Refining a minibinder against an Ancylobacter tail assembly chaperone

The target is a tail assembly chaperone from Ancylobacter, or possibly one domain of it, and the site of interest is a mostly helical surface bordered by loops.

Target sequence: MPIMDQLHTAQAATIPMVRVRHGSVVFDIDSLDEALAFATAHPHPGGAYEEMLRLLRGATDPEDVAEAGHAFQWWAEATNLVAGPVRC

The starting minibinder, 92 residues long: SKIKTVEDLKKWLKKNGDNPDFFLKNISEILGISIEELEKKSVKEIIKLLKAAISIYKKTGEVPFGKNVPKKGLKARIIHLDAFVKELEALQ

Predicted starting complex, target first:
């Protein structure tokens, strides 16, 4: 199996890091698996949310992975889930 | 509720727990219109412009009014804006 094909595993694929907040807890999300887990645990229902979930679940090649990551980032920013600097 | 001006839109977004500055920045970039110019337009006109841009993107893959809009993440931006426009139309 070519090494390049293993890099297309969508659920393990890395995406640009998005720092998100739920309650008092901050998470650094940098994979499709993490983005999907966070989004399904913390829904903000609507058309954009459902399409984002579809992209996260269906991404199979690097371009689709990048698009799914951007969909997660746009959703998190639009719904005020992106965390600022955390005070210790 | 009535959403006629950009100020009305900002208040509505805030009530929903959304980020008005993020939405206005997105609209500004996709339409090629400064935030100052957007704030002078009615929401009805903004909906018209967004629908036109989204329609052309769906046919061609291009954002016709934007200038130097990055291709990276563009599909995700359009999906988000399309959902937004549909919600806003329902409130008109």
């Amino acid at each position: 199996m070519p090494i390049m094909d293993q890099l297309h595993t969508a659920q393990a694929a890395t995406i640009p890091m998005v720092r998100v907040r739920h309650g008092s807890v901050v998470f650094d999300i940098d994979s499709l698996d993490e983005a999907l887990a966070f989004a399904t645990a913390h829904p903000h229902p609507g058309g954009a949310y459902e399409e984002m979930l579809r992209l996260l679940r269906g991404a199979t090649d690097p371009e689709d992975v990048a698009e799914a990551g951007h969909a997660f980032q746009w959703w998190a920013e639009a719904t005020n889930l992106v965390a600022g600097p955390v005070r210790c | 509720s009535k959403i006629k001006t950009v100020e009305d839109l900002k208040k509505w977004l805030k009530k929903n727990g959304d980020n008005p500055d993020f939405f206005l920045k997105n609209i500004s970039e996709i339409l090629g219109i400064s935030i100052e110019e957007l704030e002078k337009k009615s929401v009805k006109e903004i909906i018209k412009l967004l629908k036109a841009a989204i329609s052309i993107y769906k046919k061609t893959g291009e954002v016709p009014f934007g200038k130097n809009v990055p291709k990276k993440g563009l599909k995700a931006r359009i999906i988000h804006l399309d959902a937004f426009v549909k919600e806003l139309e329902a409130l008109q």

On the target, the site combines nonpolar side chains such as M52, L55 and W74, the glutamates E51, E67 and E77, and a loop containing G46 and G47. All structures and shifts in binding described here are computed, not measured. Each candidate is built from the current lead, the best design so far, and compared with it. At first this is the starting design, which has no reliable placement on the target.

Together, G17Y, L74H and A76S are predicted to be unfavorable for binding. They replace a flexible loop glycine and make binder helix 5 more polar. Neither design docks convincingly, so contacts cannot explain the result.

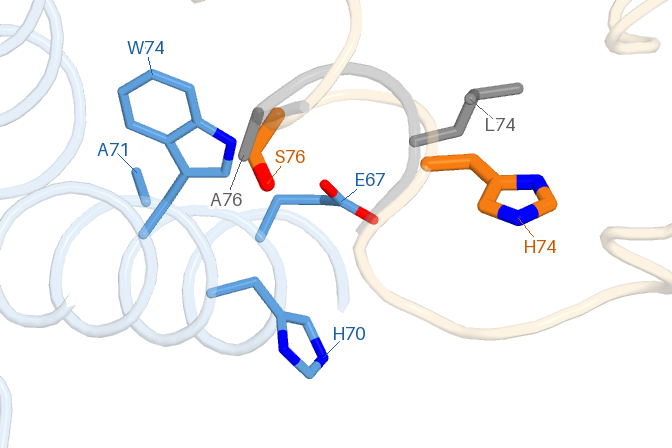
Binder A76S and L74H, with old side chains in gray, new ones in orange, and target E67, H70, A71 and W74 in blue. The close-ups each come from a single predicted structure, whose polar contacts are dashed; some don't hold up in repeat predictions, and the text doesn't count them.

Consider K72R, G73S and A83V, which as a set worsen predicted binding. Each enlarges a residue in helix 5, but the binder's position stays uncertain and the cause is unclear.

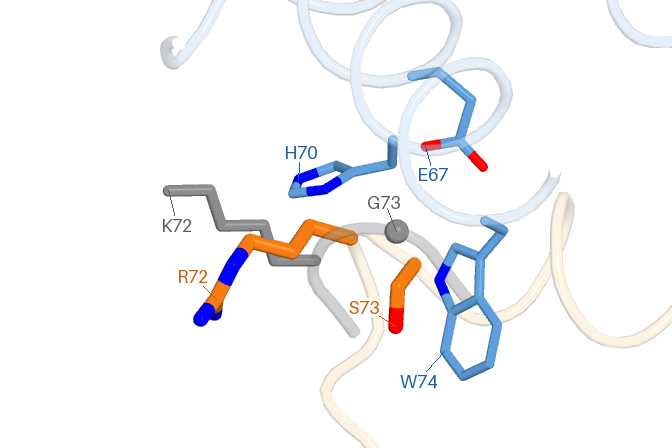
Binder K72R and G73S with target E67, H70 and W74.

If W12F, N19D and I79Q are introduced, the predicted verdict for binding is impairment. Helix 1 gets a smaller ring, a loop gains a negative charge and helix 5 loses a hydrophobic side chain. Again there is no dependable interface to interpret.

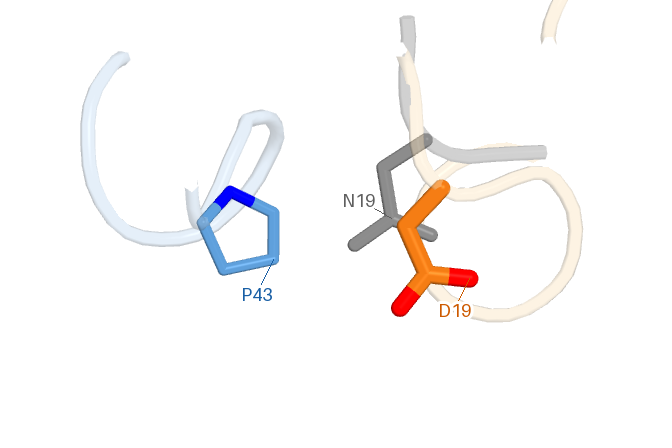
Binder N19D with target P43, the old binder overlaid on the new pose.

Computationally, the binder carrying F22L, L74E and I79A binds less favorably than the current lead. All three changes remove nonpolar bulk from helix 2 or helix 5, though without a settled pose their effects cannot be traced.

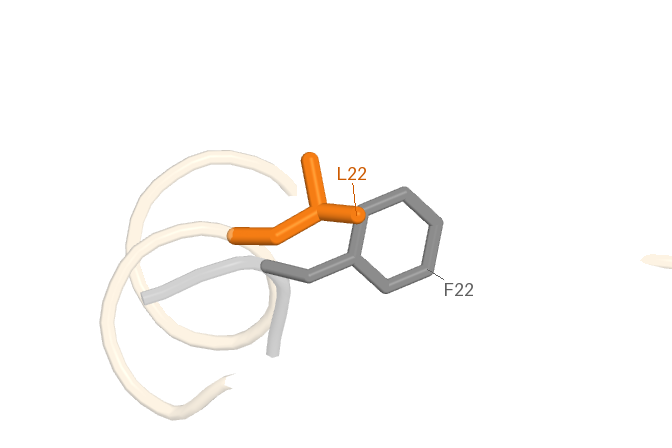
Binder F22L, the old binder overlaid on the new pose.

The combination of D18Y, F23I and H80I is predicted to be highly favorable for binding. A well-defined pose emerges. The binder's loop residue Y18 lies against target H44, A78 and T79, while I23 in helix 2 meets target W74. From helix 5, I80 nestles among target A48, M52, A71 and W74. Covering this largely nonpolar patch plausibly drives the gain, although no single change can take the credit. This candidate becomes the current lead.

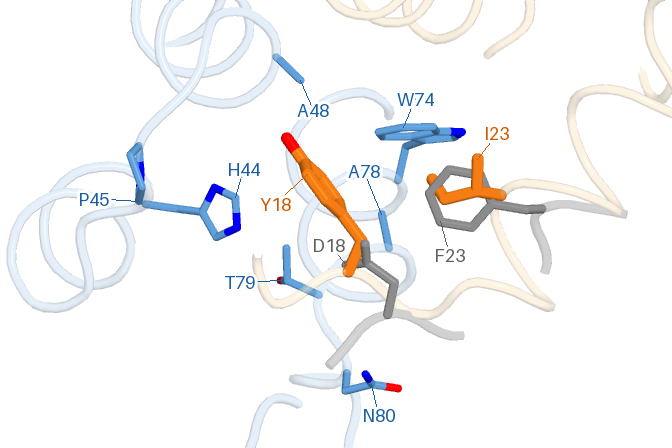
Binder D18Y and F23I with target H44, W74, A78 and T79.

Consider F65P, R77D and I80H, which together greatly worsen predicted binding. Binder loop position 65 makes no lasting contact either way. In helix 5, R77 rests on target W74, which the shorter aspartate hardly reaches. H80 keeps the isoleucine's neighbors and adds hydrogen bonds to the target backbone at A48 and A71, while binder E87 loses its bond to the backbone of target G47. The losses may outweigh anything histidine offers.

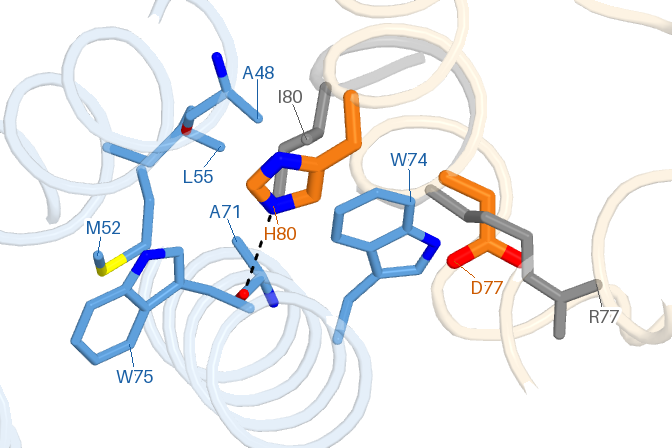
Binder I80H and R77D with target A48, M52, A71 and W74.

If N16E, Y18E and I23L are introduced, the predicted verdict is severe impairment. Binder residue 16, in helix 1, loses its backbone hydrogen bond to target H44. E18 leaves the tyrosine's partners for target G46 and G47. L23 still meets target W74, but binder N26 no longer hydrogen bonds to it. Removing the aromatic ring at 18 is a plausible cost, which new contacts from helix 5 apparently do not repay.

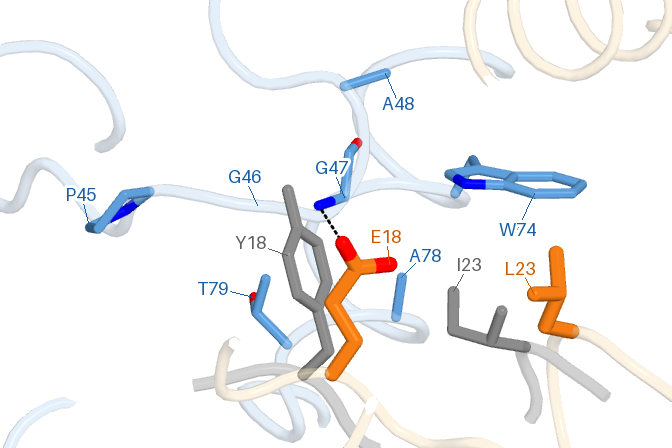
Binder Y18E and I23L with target G46, G47, W74 and A78.

Computationally, the binder carrying N16S, I80L and A83I binds comparably to the current lead. S16 preserves the bond to target H44, which comes from the binder's backbone. L80 keeps the isoleucine's partners and adds target E51, and I83 in helix 5 contacts target G47 and E51 as alanine does. Binder I79 slips off target L55, but the interface is otherwise similar. These changes are not kept.

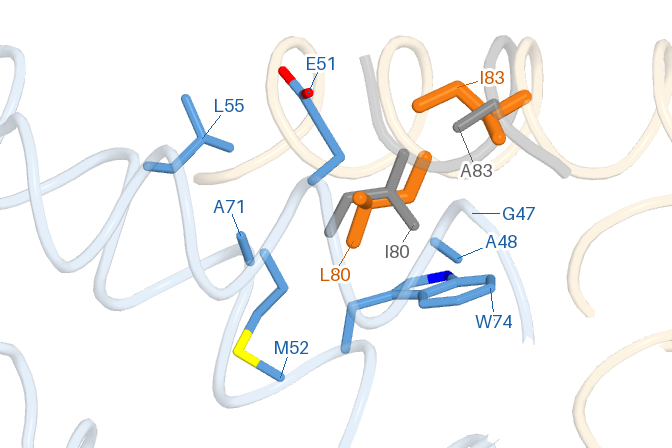
Binder I80L and A83I with target G47, E51, M52 and W74.

Together, N26T, G73N and A83L are predicted to be strongly unfavorable for binding. The binder can no longer be placed reliably. In the current lead, N26 of helix 2 hydrogen bonds to target W74, G73 grazes target E67 and H70, and A83 sits against target G47 and E51. Threonine may miss that bond, or leucine may fit poorly, though the tolerance for I83 argues against size alone.

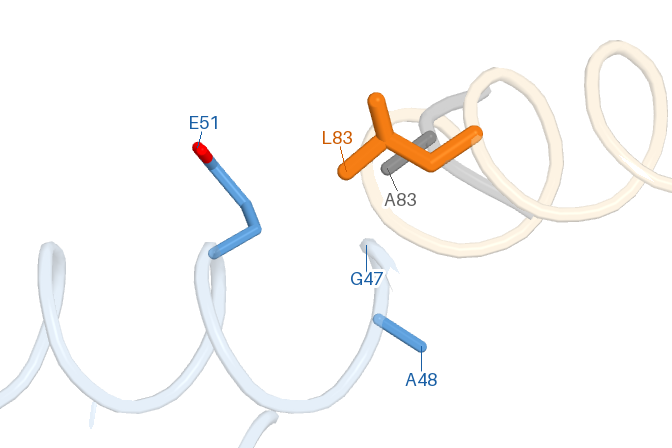
Binder A83L with target G47, A48 and E51.

Consider F22W, I23K and K75Y, which sharply worsen predicted binding and leave the pose unresolved. In the current lead, F22 lies on target W74, E77 and A78, I23 also covers that tryptophan, and K75 only brushes target E67. A larger ring and a new charge probably disrupt the nonpolar face of helix 2.

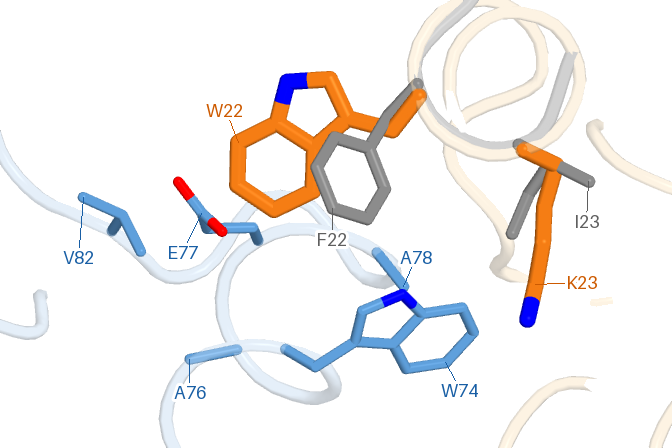
Binder F22W and I23K, overlaid on the earlier pose, with target W74, E77 and A78.

If K72Q, G73N and A76H are introduced, binding is expected to be impaired. Binder residue 72 gives up its packing against target H70, and residue 73 stays marginal. H76 adds contact with target H70 and a hydrogen bond to target E67, while binder Y18 trades target A78 for W75. Extra contacts need not help: replacing a small alanine may disturb the fit elsewhere.

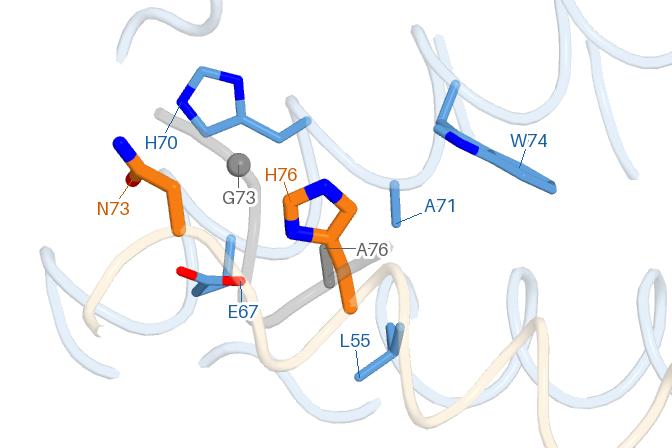
Binder A76H and G73N with target E67, H70 and A71.

Computationally, the binder carrying F22R, K72E and G73A binds far less favorably than the current lead. R22 retains target E77 but loses W74 and A78. Binder E72 and A73 both touch target H70, and binder K75 gains a salt bridge to target E67 as binder A76 loses its backbone bond there. The ion pair seems a poor exchange for the lost aromatic packing.

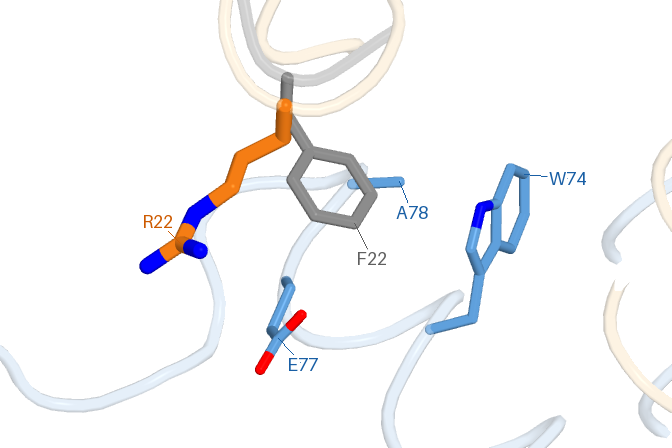
Binder F22R with target W74, E77 and A78.

The combination of K72Q, K75Y and A76R is predicted to be very unfavorable for binding. Q72 still meets target H70, and Y75 only skims target L55 and E67. R76 spreads over target H70, A71 and W74 and bonds to the H70 backbone, but loses the alanine's backbone bond to target E67. As with histidine, bulk here may keep helix 5 from seating well.

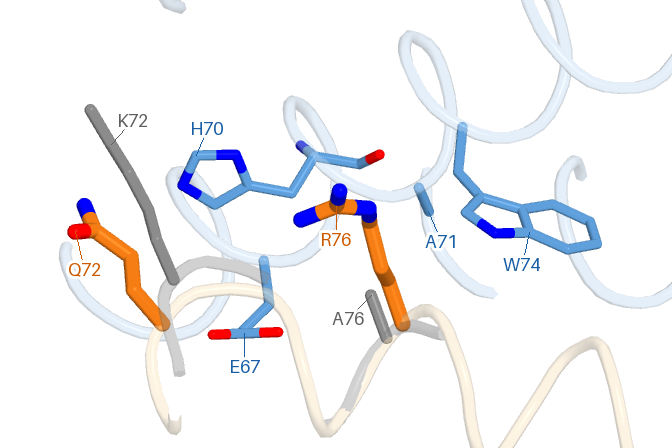
Binder A76R and K72Q with target E67, H70, A71 and W74.

Consider N26D, K72P and I79M, which together improve predicted binding. D26 keeps the hydrogen bond to target W74, and a carboxylate is a good acceptor for an indole NH. P72 touches target H70 more lightly than lysine does, and M79, like isoleucine, lies against target E51 and L55. The binder backbone at G73 and K75 now bonds to target E67, and binder I80 reaches target E51. Rigid proline and pliable methionine may help helix 5 settle. All three changes pass into the current lead.

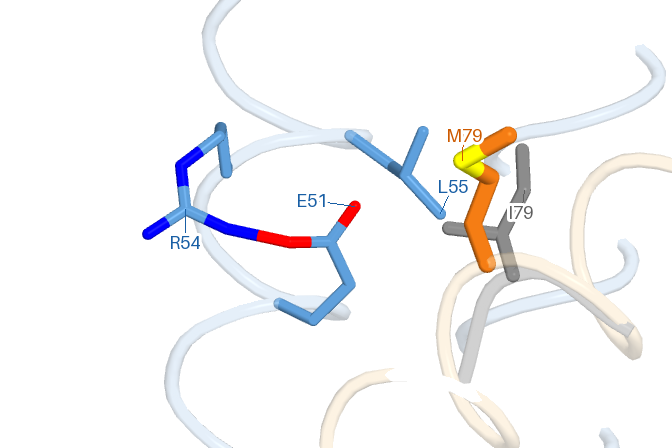
Binder I79M with target E51, R54 and L55.

If K44L, G73K and I80H are introduced, the predicted verdict is improvement. Binder position 44, in helix 4, has no persistent target contact. K73 exchanges the glycine's backbone bond to target E67 for packing against target H70. H80 gives up target E51, M52 and L55, but stays against A48, A71 and W74 and hydrogen bonds to the backbones of those alanines. Binder Y18 shifts from target H44 and T79 toward G46, G47 and N80, and binder N16 releases target H44.

This candidate becomes the current lead. I80H also appears in the much poorer candidate containing R77D, a reminder that a group's outcome does not reveal the worth of each member.

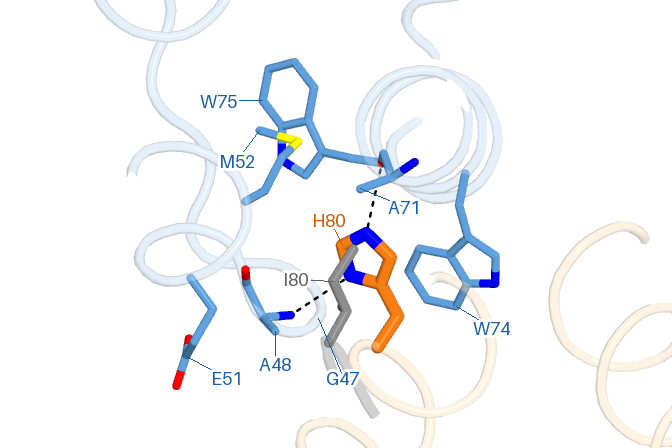
Binder I80H with target A48, M52, A71 and W74.

Computationally, the binder carrying E29Q, L31I and P70S binds about as well as the current lead. Positions 29 and 31 of helix 2 remain off the interface, loop residue S70 just grazes target H70, and binder R77 gains contact with target W74. Such peripheral changes plausibly matter little, and they are not kept.

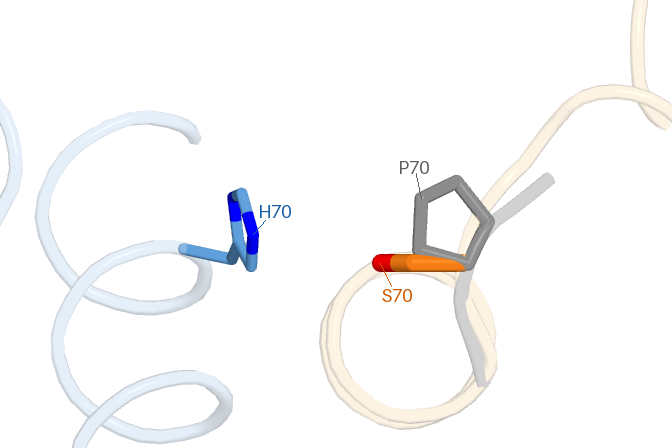
Binder P70S with target H70.

Together, Y18D, K73G and H80F are predicted to be highly unfavorable for binding. D18 keeps only the backbone bond to target N80, losing G46, G47 and A78. G73 trades packing against target H70 for a backbone bond to target E67. F80 cannot make the histidine's hydrogen bonds and loses target A71, while binder I23 parts from target W74. The damage may be spread across several of these positions.

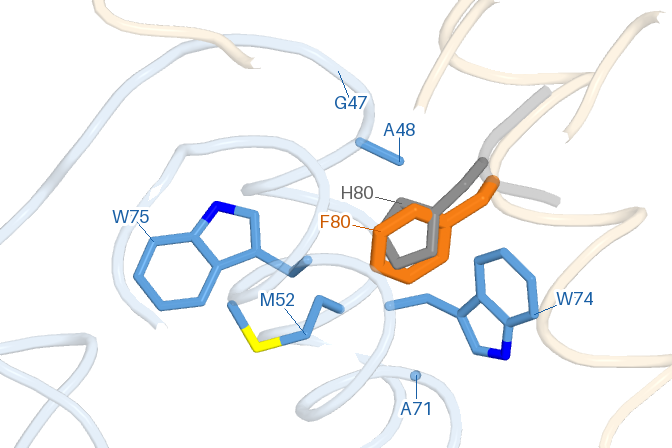
Binder H80F with target A48, A71 and W74.

Consider N19I, M79Q and A83L, which greatly worsen predicted binding and leave no trustworthy pose. In the current lead, loop residue N19 bonds backbone to backbone with target A78, M79 covers target A48, E51, M52 and L55, and A83 sits against target G47 and A48. Polar glutamine probably suits that mostly nonpolar patch poorly, and leucine may crowd the target loop.

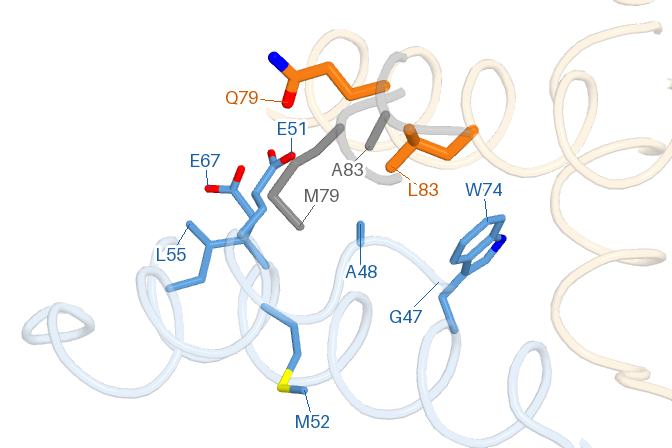
Binder M79Q and A83L with target G47, A48, M52 and L55.

The best design overall carries D18Y, F23I, N26D, K44L, K72P, G73K and I79M, with position 80 back at its original histidine. It has a confidently modelled interface and is predicted to bind far better than the start.

Final sequence: SKIKTVEDLKKWLKKNGYNPDFILKDISEILGISIEELEKKSVLEIIKLLKAAISIYKKTGEVPFGKNVPKPKLKARIMHLDAFVKELEALQ

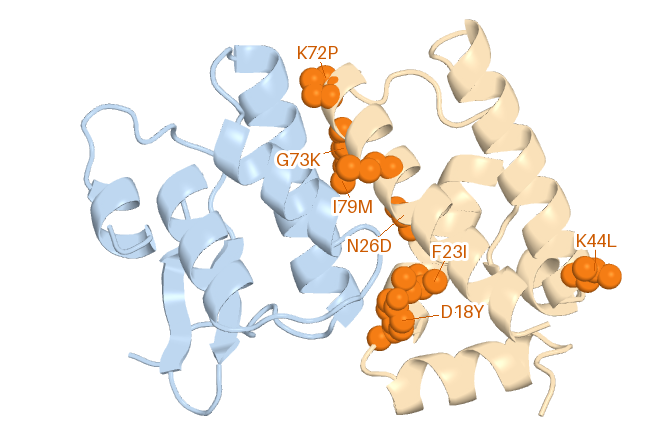
The whole final complex, with the target pale blue, the binder pale orange and side chains that differ from the start as orange spheres.

The predictions favor a binder that surrounds target W74, although each preference is inferred from grouped changes. Helix 2 does this with phenylalanine at 22, isoleucine at 23 and a hydrogen bond acceptor such as aspartate at 26. In the preceding binder loop, designs with tyrosine at 18, able both to pack and to hydrogen bond, fare better than those with an acidic residue.

Along helix 5, the predictions favor a small alanine at 76 against target A71, a hydrophobic residue such as methionine at 79 over target M52 and L55, and alanine at 83, where isoleucine also appears tolerated. Binder position 80 accepts either aliphatic packing from isoleucine or leucine, or a histidine that bonds to the target backbone. Binder P72, K73 and K75 complete the interface around target E67 and H70, with K75 supplying a salt bridge.

The binder changes to avoid are those that accompany poorer predicted binding: positive charge at 22 or 23, tyrosine at 75, bulk at 76, aspartate at 77, a polar or tiny residue at 79, phenylalanine at 80 and leucine at 83.